# Fitting a minibinder to a DUF1834 family protein from Leifsonia

The starting design is a 66-residue minibinder that lays its helix against a target helix and pairs its third strand with the edge of a target sheet.

Target sequence: MSDITAIERRFVHWSDRDLPSIRAGLAEAVVAELAEESGDDARWYGGGTAALDVTNVEDGKLVRRNAKSVRREKYRGVVHVALARRNAQPFDAEKLDRVVLVLLAEASSGFDVDLERGIASVEGHASLDRVWDVSVPELNDLMPDHDPETEGNIRNVLFTFEQLAPYQVWPRDRAARAATAE

Starting binder: MEEEFEVTTTLEVNFSDDGNPSSFSQISEIPADTSLKEILRPIIRLFRSSDASRFSFRIREIYRRR

In silico complex, binder last:
């Protein structure tokens, strides 16, 4: 077996090296770190489980959070949230307490193998723009009125920065300015 | 026949601000079987404790014959 094949076999285990996986992982990592700040016993469960990504204990109560990587709509100054839901209700308050929207700007990644030097690498770049932490009831109240029986599933939602401003948790000292500057 | 390699895994992290040179740069060795989740969390922890607006990371596996 050649050196090329041995290196390639070992590096293939990095199945999470694509940009969608990196964006999701970064959003979850942000939520995990914020949960350590806001409460006790923070735990990051990772992807692959239902909507639950991070838990902690706040004021003696378990708080269950979902992390969503979101994007700024080009040219419109709104926040785009992709929902893959089967009905108009995006979130089930019996299973989830809060949804955290993580705006990552300029996200990119790359993957390279330099066989002459025996080096394989993955890289990522991003800017953390804003984070909003919204209770499930409040988020559902911000959703547009929707009848899933007659209108089907909601796939994407747009929020204005003004709508989300009350829920901003990072950066803290820029919450009011961010709402007006966009 | 396959030869054994010693594998070193490193994590390079850089933070920067708009229009400024890198304000933080660190390279460290990490366990070879470290998951993406385990790699990204320390990066975000450091980033949140800094004044930076942008970050990058690079994970490298370096293969050396024994």
């Amino acid at each position: 077996m050649s050196d090329i094949t041995a290196i390639e076999r070992r590096f293939v285990h990095w199945s999470d090296r694509d940009l969608p996986s990196i964006r999701a992982g970064l959003a979850e990592a942000v939520v995990a770190e914020l949960a350590e700040e806001s409460g006790d016993d923070a735990r990051w469960y990772g992807g692959g489980t239902a909507a639950l990504d991070v838990t902690n204990v706040e004021d003696g109560k378990l708080v269950r959070r979902n992390a969503k990587s979101v994007r700024r709509e080009k040219y419109r100054g709104v926040v785009h949230v992709a929902l893959a839901r089967r009905n108009a209700q995006p979130f089930d308050a019996e299973k989830l307490d809060r949804v955290v929207l993580v705006l990552l700007a300029e996200a990119s990644s790359g993957f390279d193998v330099d066989l002459e030097r025996g080096i394989a690498s993955v890289e990522g770049h991003a800017s953390l723009d804003r984070v909003w932490d919204v209770s499930v009831p409040e988020l559902n109240d911000l959703m547009p009125d929707h009848d899933p029986e007659t209108e089907g599933n909601i796939r994407n939602v747009l929020f204005t920065f003004e709508q989300l401003a009350p829920y901003q948790v990072w950066p803290r000292d820029r919450a009011a300015r961010a709402a007006t500057a966009e | 026949m396959e030869e054994e390699f010693e594998v070193t895994t490193t994590l390079e992290v850089n933070f920067s601000d708009d229009g400024n040179p890198s304000s933080f740069s660190q390279i460290s060795e990490i366990p070879a079987d470290t998951s993406l989740k385990e790699i990204l969390r320390p990066i975000i922890r450091l980033f949140r404790s800094s004044d930076a607006s942008r970050f990058s990371f690079r994970i490298r596996e370096i293969y050396r014959r024994r």

All structures and binding outcomes here are computed predictions, not laboratory measurements. Each mutant is made from, and compared with, the best design so far, called the current lead. Mutations always name binder residues.

## 1. K37->R, I44->E, R60->L

After these mutations, is the binder predicted to attach better? No, far less well, with no reliable placement. In the lead, helix residues K37 and I44 touch target W44 and the L26/A29/V30 patch respectively, while strand residue R60 meets target I119. Burying glutamate in that nonpolar patch is a plausible culprit, but its effect is not isolated.

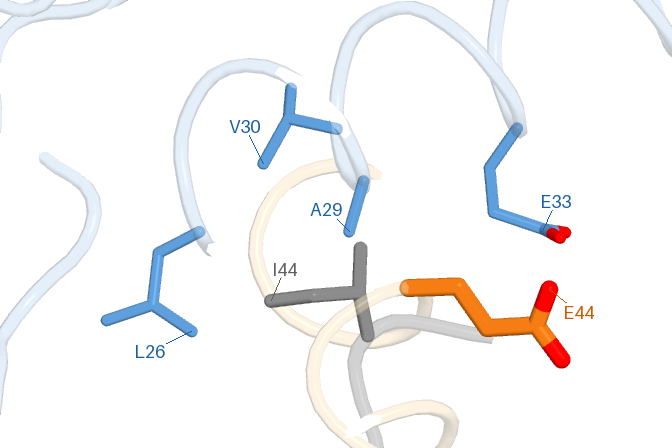
I44->E laid onto the earlier pose beside target L26, A29, V30 and E33, with the old side chain gray, the new orange and target residues blue. Dashes in these pictures mark polar contacts in a single prediction; the text counts only contacts that most of the models share.

## 2. L40->V

With L40->V, would the modelled binder hold on more firmly? No, less firmly, and its position becomes uncertain. Leucine reaches from the binder helix to target G25 and L26. Valine is probably too short to fill that space, and it suits helices less well.

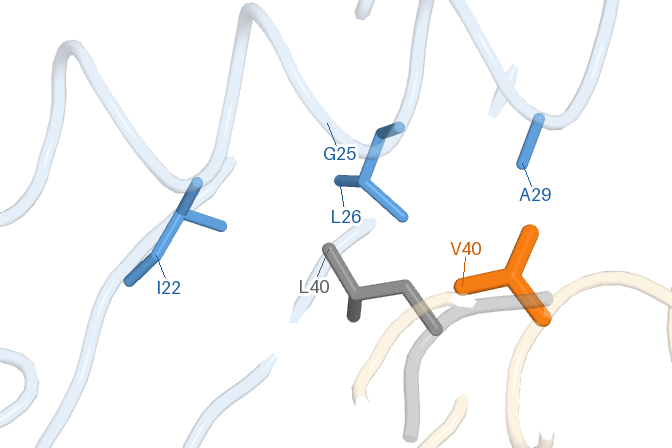
L40->V near target I22, G25, L26 and A29.

## 3. R48->F

How does R48->F affect predicted recognition? Recognition improves. This helix position trades a salt bridge with target E37 for a ring nestled among target V30, E33, L34, L128 and W170. Covering this largely hydrophobic pocket apparently outweighs the charge pair. The mutant becomes the current lead.

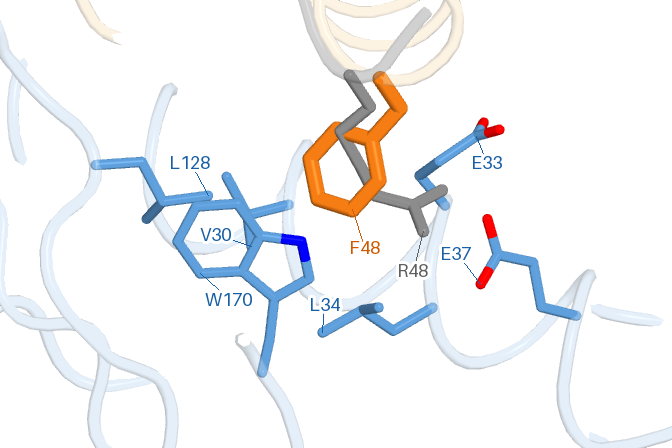
R48->F among target V30, E33, L34, E37, L128 and W170.

## 4. P42->R, E61->R

In which direction does this pair push predicted binding? Upward. Strand position 61 loses its salt bridge to target R10 and side-chain hydrogen bond to W14, while binder I59 and Y63 gain contacts with target V122 and F11. Position 42 makes no lasting contact either way, though removing proline may steady the helix. Neither mutation can be credited alone, and both carry forward.

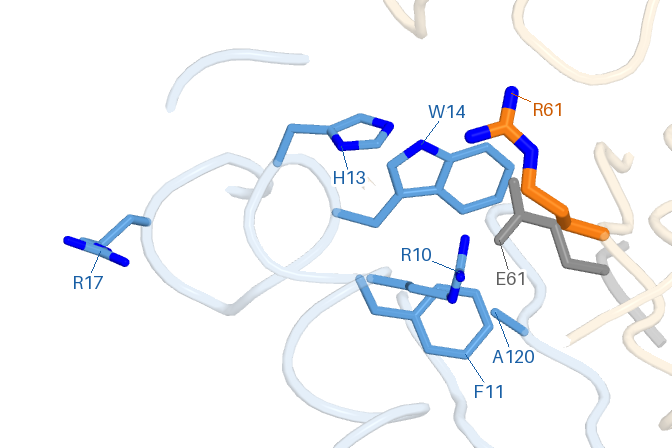
E61->R near target R10, F11, W14 and A120.

## 5. R54->K, F57->Y

If these go in, does predicted binding drop? No, it holds steady. On the pairing strand, lysine keeps the salt bridge to target E106, and tyrosine keeps phenylalanine's contacts with target E123 and G124. Preserving the charge and the ring seems sufficient. The lead is unchanged.

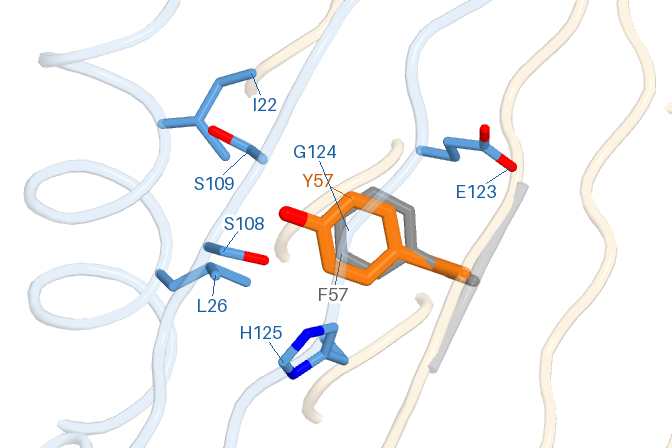
F57->Y near target I22, L26, E123 and G124.

## 6. M1->S, F5->Y, A32->P

Is this a better, worse or equivalent binder in the model? Better. At the binder's N-terminus, S1 makes a backbone hydrogen bond to target D3, where methionine touched R10, and Y5 meets target I4 instead of D3 and I7. Loop position 32 stays out of contact, while binder L36 gains target F11 and V12. Credit cannot be divided, and all three enter the lead.

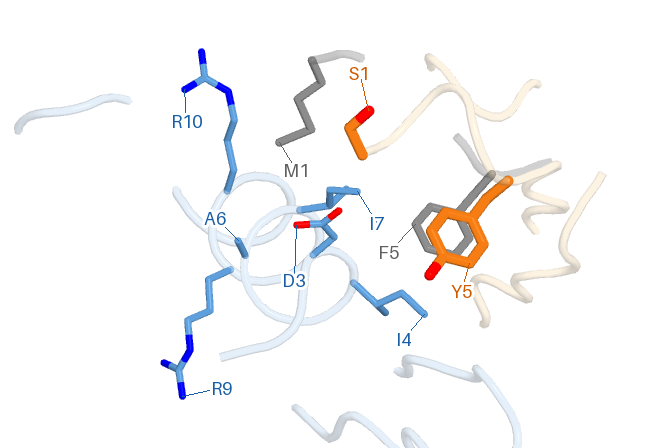
F5->Y and M1->S near target D3, I4, I7 and R10.

## 7. F57->K

Is attachment expected to improve after F57->K? No, it is far weaker, and the model finds no convincing arrangement. The lead's ring lies against target L26, V122, E123 and G124, between helix and sheet. Lysine likely removes that broad contact while putting a charge in nonpolar surroundings.

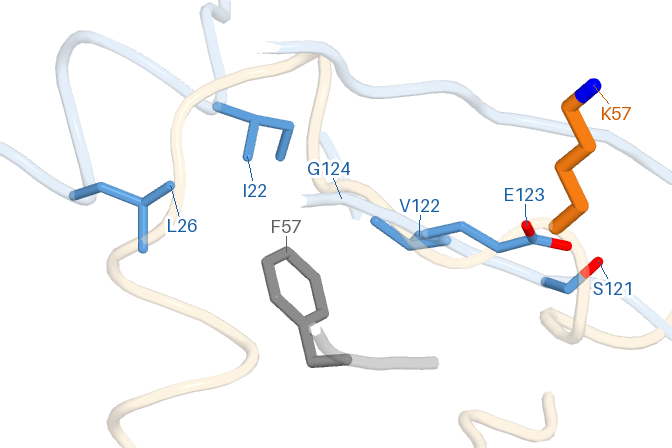
F57->K laid onto the earlier pose near target L26, V122, E123 and G124.

## 8. F48->L

Would F48->L give a firmer predicted hold? No, a looser one. Leucine still touches target E33, L34 and W170 but misses V30 and L128. Hydrophobicity alone seems insufficient here without the ring's size and reach. F48 stays.

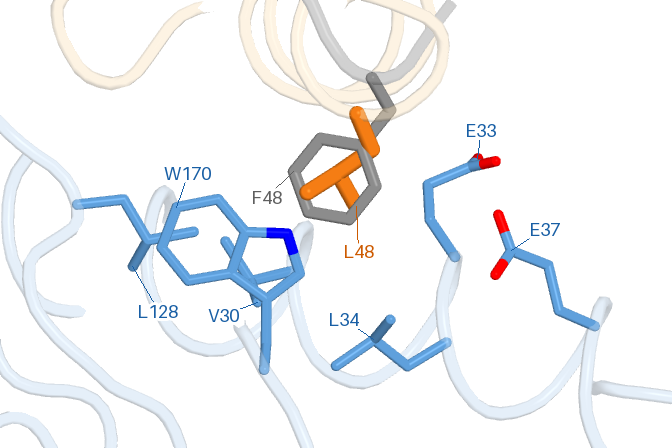
F48->L among target V30, E33, L34, L128 and W170.

## 9. K37->L

What does K37->L do to modelled recognition? It looks essentially the same. Leucine gives up hydrogen bonds to the backbone of target W44 and Y45, but retains contact with W14 and W44 and adds G46. Nonpolar contact may make up for the lost bonds. The lead keeps lysine.

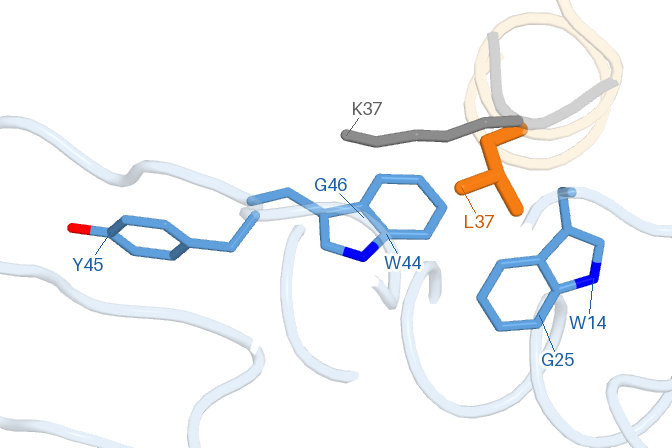
K37->L beside target W14, W44, Y45 and G46.

## 10. F48->L, R61->F

Which way do these move predicted binding? Downward. L48 again misses target V30 and L128. F61 touches target R10, F11, W14 and A120, but forfeits the salt bridge that R61 makes with target E8 in the current lead. Since F48->L is unfavorable alone, this shows only that the new ring fails to rescue it.

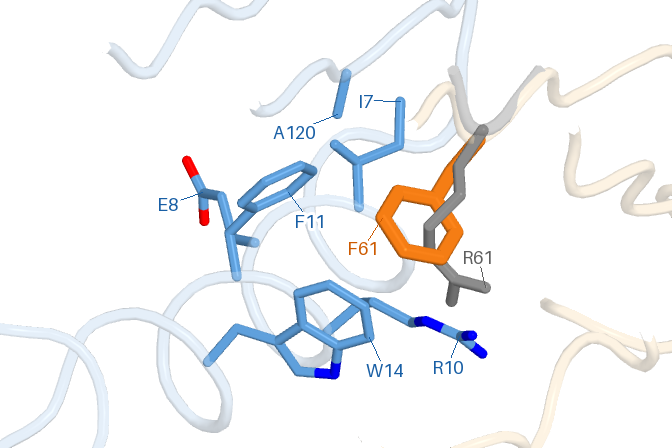
R61->F near target E8, R10, F11, W14 and A120.

## 11. R54->F, F57->L, Y63->H

Does computed binding fall with these strand mutations? Yes, steeply, and the binder shifts. Position 54 loses its salt bridge to target E106. The backbone at 57 pairs with target A126 instead of G124, and at 63 with A120 instead of G118. The strand has slipped along the sheet, perhaps because several anchoring side chains vanish together.

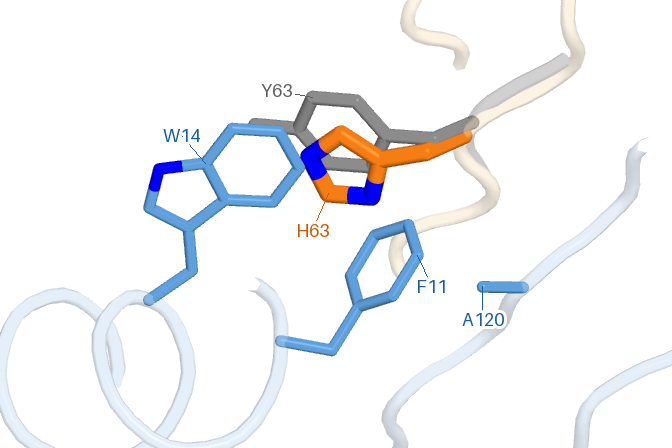
Y63->H near target F11, W14 and A120, with the old binder laid onto the new pose.

## 12. L36->K

Does L36->K make a better, worse or equivalent predicted binder? A worse one. Leucine on the binder helix covers target F11 and V12, whereas lysine touches W14 and hydrogen-bonds to S21. The polar bond apparently cannot repay the lost hydrophobic cover.

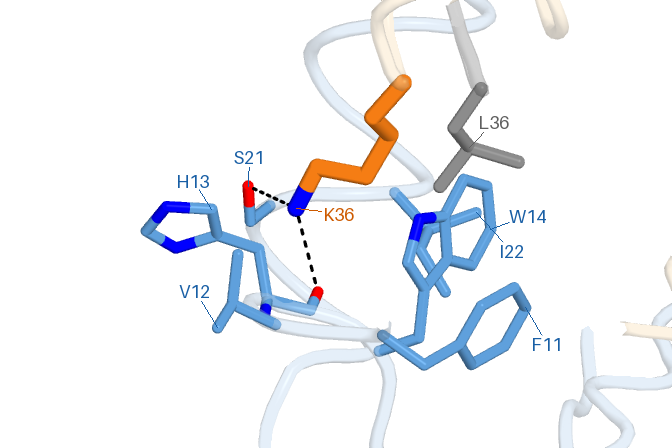
L36->K near target F11, V12, W14 and S21.

## 13. S1->M, K37->E

Does the modelled binder attach better after this pair? No, less well. Methionine loses the terminal hydrogen bond to target D3. Glutamate keeps target W44 but loses W14, and bonds to the backbone of G47 instead of W44 and Y45. A negative charge may suit this acid-rich target poorly, though either mutation could be responsible.

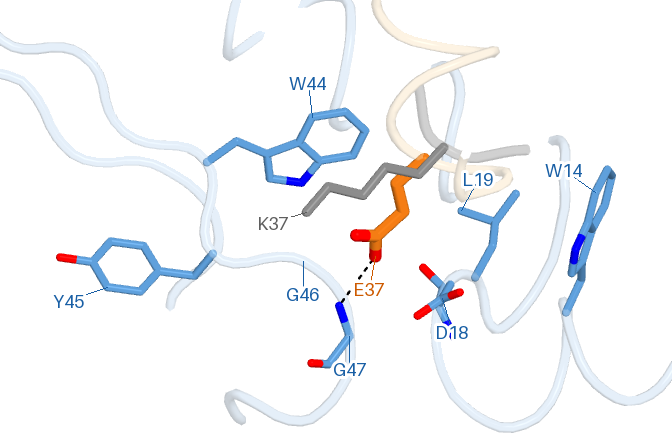
K37->E near target W14, L19, W44, Y45, G46 and G47.

## 14. I62->R, R64->M

Would these mutations tighten the predicted grip? No, they loosen it. Near the strand's end, position 62 touches target I119 either way, and position 64 loses only a glancing contact with target R117 and G118. Binder L36 also loses target F11, but the contacts offer no clear explanation.

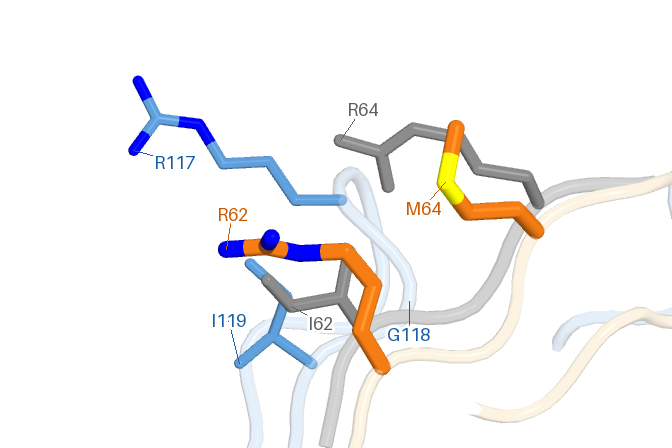
I62->R and R64->M beside target R117, G118 and I119.

## 15. F55->K

How does predicted recognition respond to F55->K? It suffers badly, and the binder moves. Phenylalanine sits against target L26, L104 and A126. Lysine leaves that cluster for target W170, and its backbone pairs with L128 instead of A126. The ring probably helps hold the strand in register.

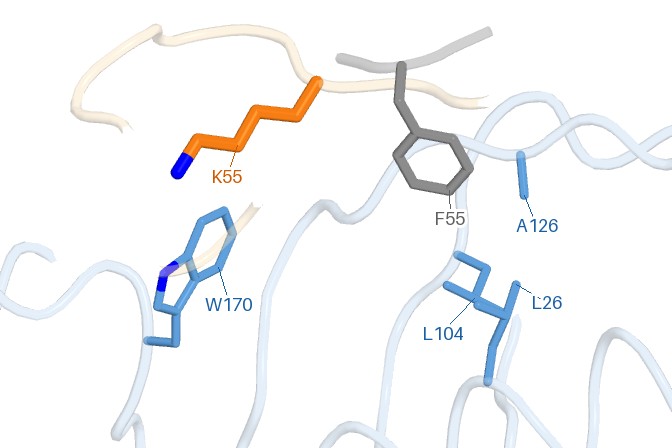
F55->K near target L26, L104, A126 and W170.

## 16. F57->H, R58->A

Where do these push predicted binding? Sharply downward, leaving no dependable placement. Histidine is smaller and more polar than the ring lying against target L26 and V122, and alanine cannot keep arginine's salt bridge to target E123. Both losses could contribute.

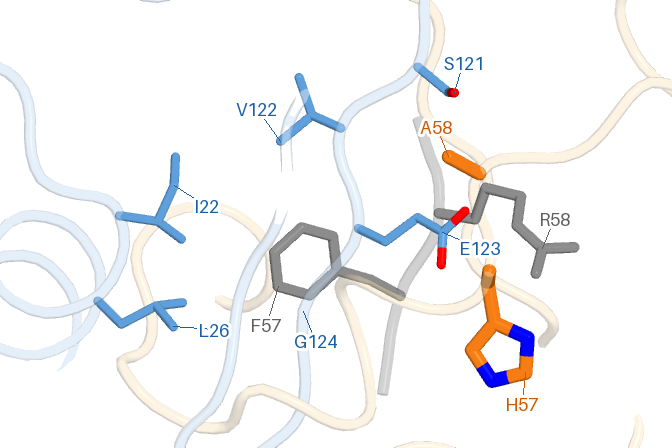
F57->H and R58->A laid onto the earlier pose near target L26, V122, E123 and G124.

## 17. L36->V, R60->N, Y63->F

Does expected binding go down with this set? Yes, it drops. V36 meets target W14 and L19 instead of F11 and V12. F63 lacks the hydroxyl for a hydrogen bond to target E8, and also loses I4. N60 gains a hydrogen bond to target S121, which seemingly does not compensate, though the individual effects are unresolved.

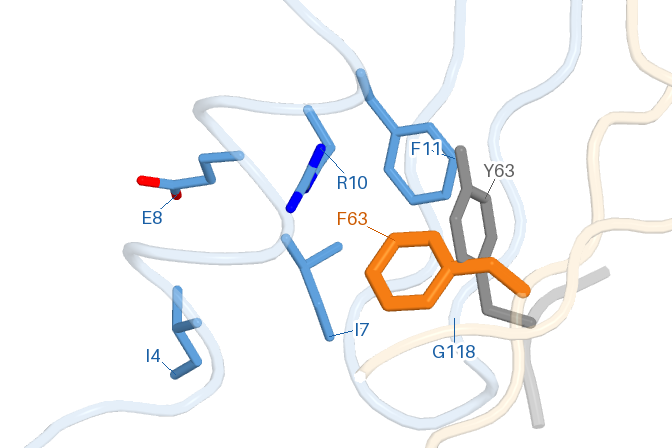
Y63->F near target I4, I7, E8, F11 and G118.

## 18. Y5->K

By prediction, is Y5->K better, worse or equivalent? Worse. Tyrosine on the binder's first strand rests against target I4, while lysine finds no lasting partner. Binder L36 also loses target F11 and V12, suggesting that the ring helps seat this end of the interface.

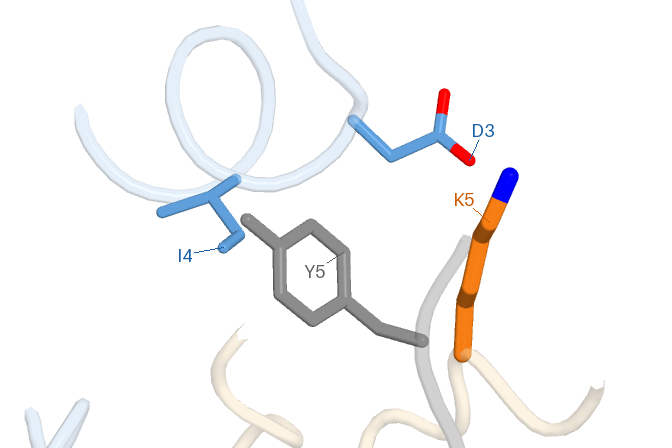
Y5->K beside target D3 and I4.

## What does this target want?

The best design overall is mutant 6, predicted to bind far better than the start through a confidently modelled interface. It carries M1->S, F5->Y, A32->P, P42->R, R48->F and E61->R.

Final binder: SEEEYEVTTTLEVNFSDDGNPSSFSQISEIPPDTSLKEILRRIIRLFFSSDASRFSFRIRRIYRRR

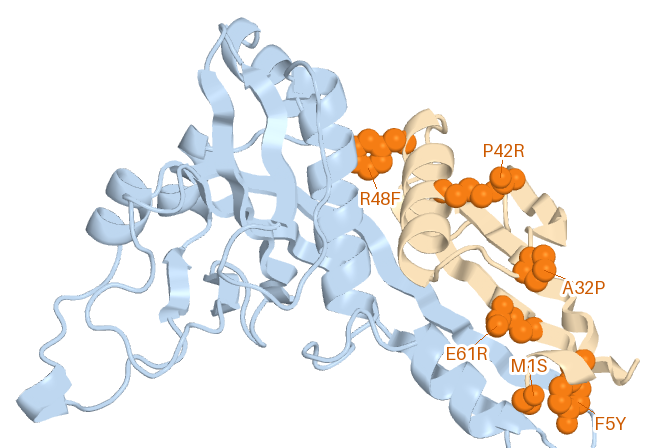
The final complex, target pale blue and binder pale orange, with side chains that differ from the start as orange spheres.

The predictions favor a hydrophobic core on the binder helix: leucine at 36 against target F11 and V12, L40 and I44 around target L26, and phenylalanine at 48 reaching target V30 and L128. On the pairing strand, they favor phenylalanine at 55 and a similarly large ring at 57, where tyrosine appears tolerated. Binder Y5 and Y63 cover the target's N-terminal helix.

Positive side chains complement the acidic rim, with binder R41 and R45 meeting target E33 and E36, R54 meeting E106, R58 meeting E123 and R61 meeting E8, although none of these bridges is tested alone. Position 37 accepts lysine or leucine.

The predictions argue against lysine at binder positions 5, 36, 55 and 57, against smaller side chains at 40 and 48, and against combinations that pull the strand out of register.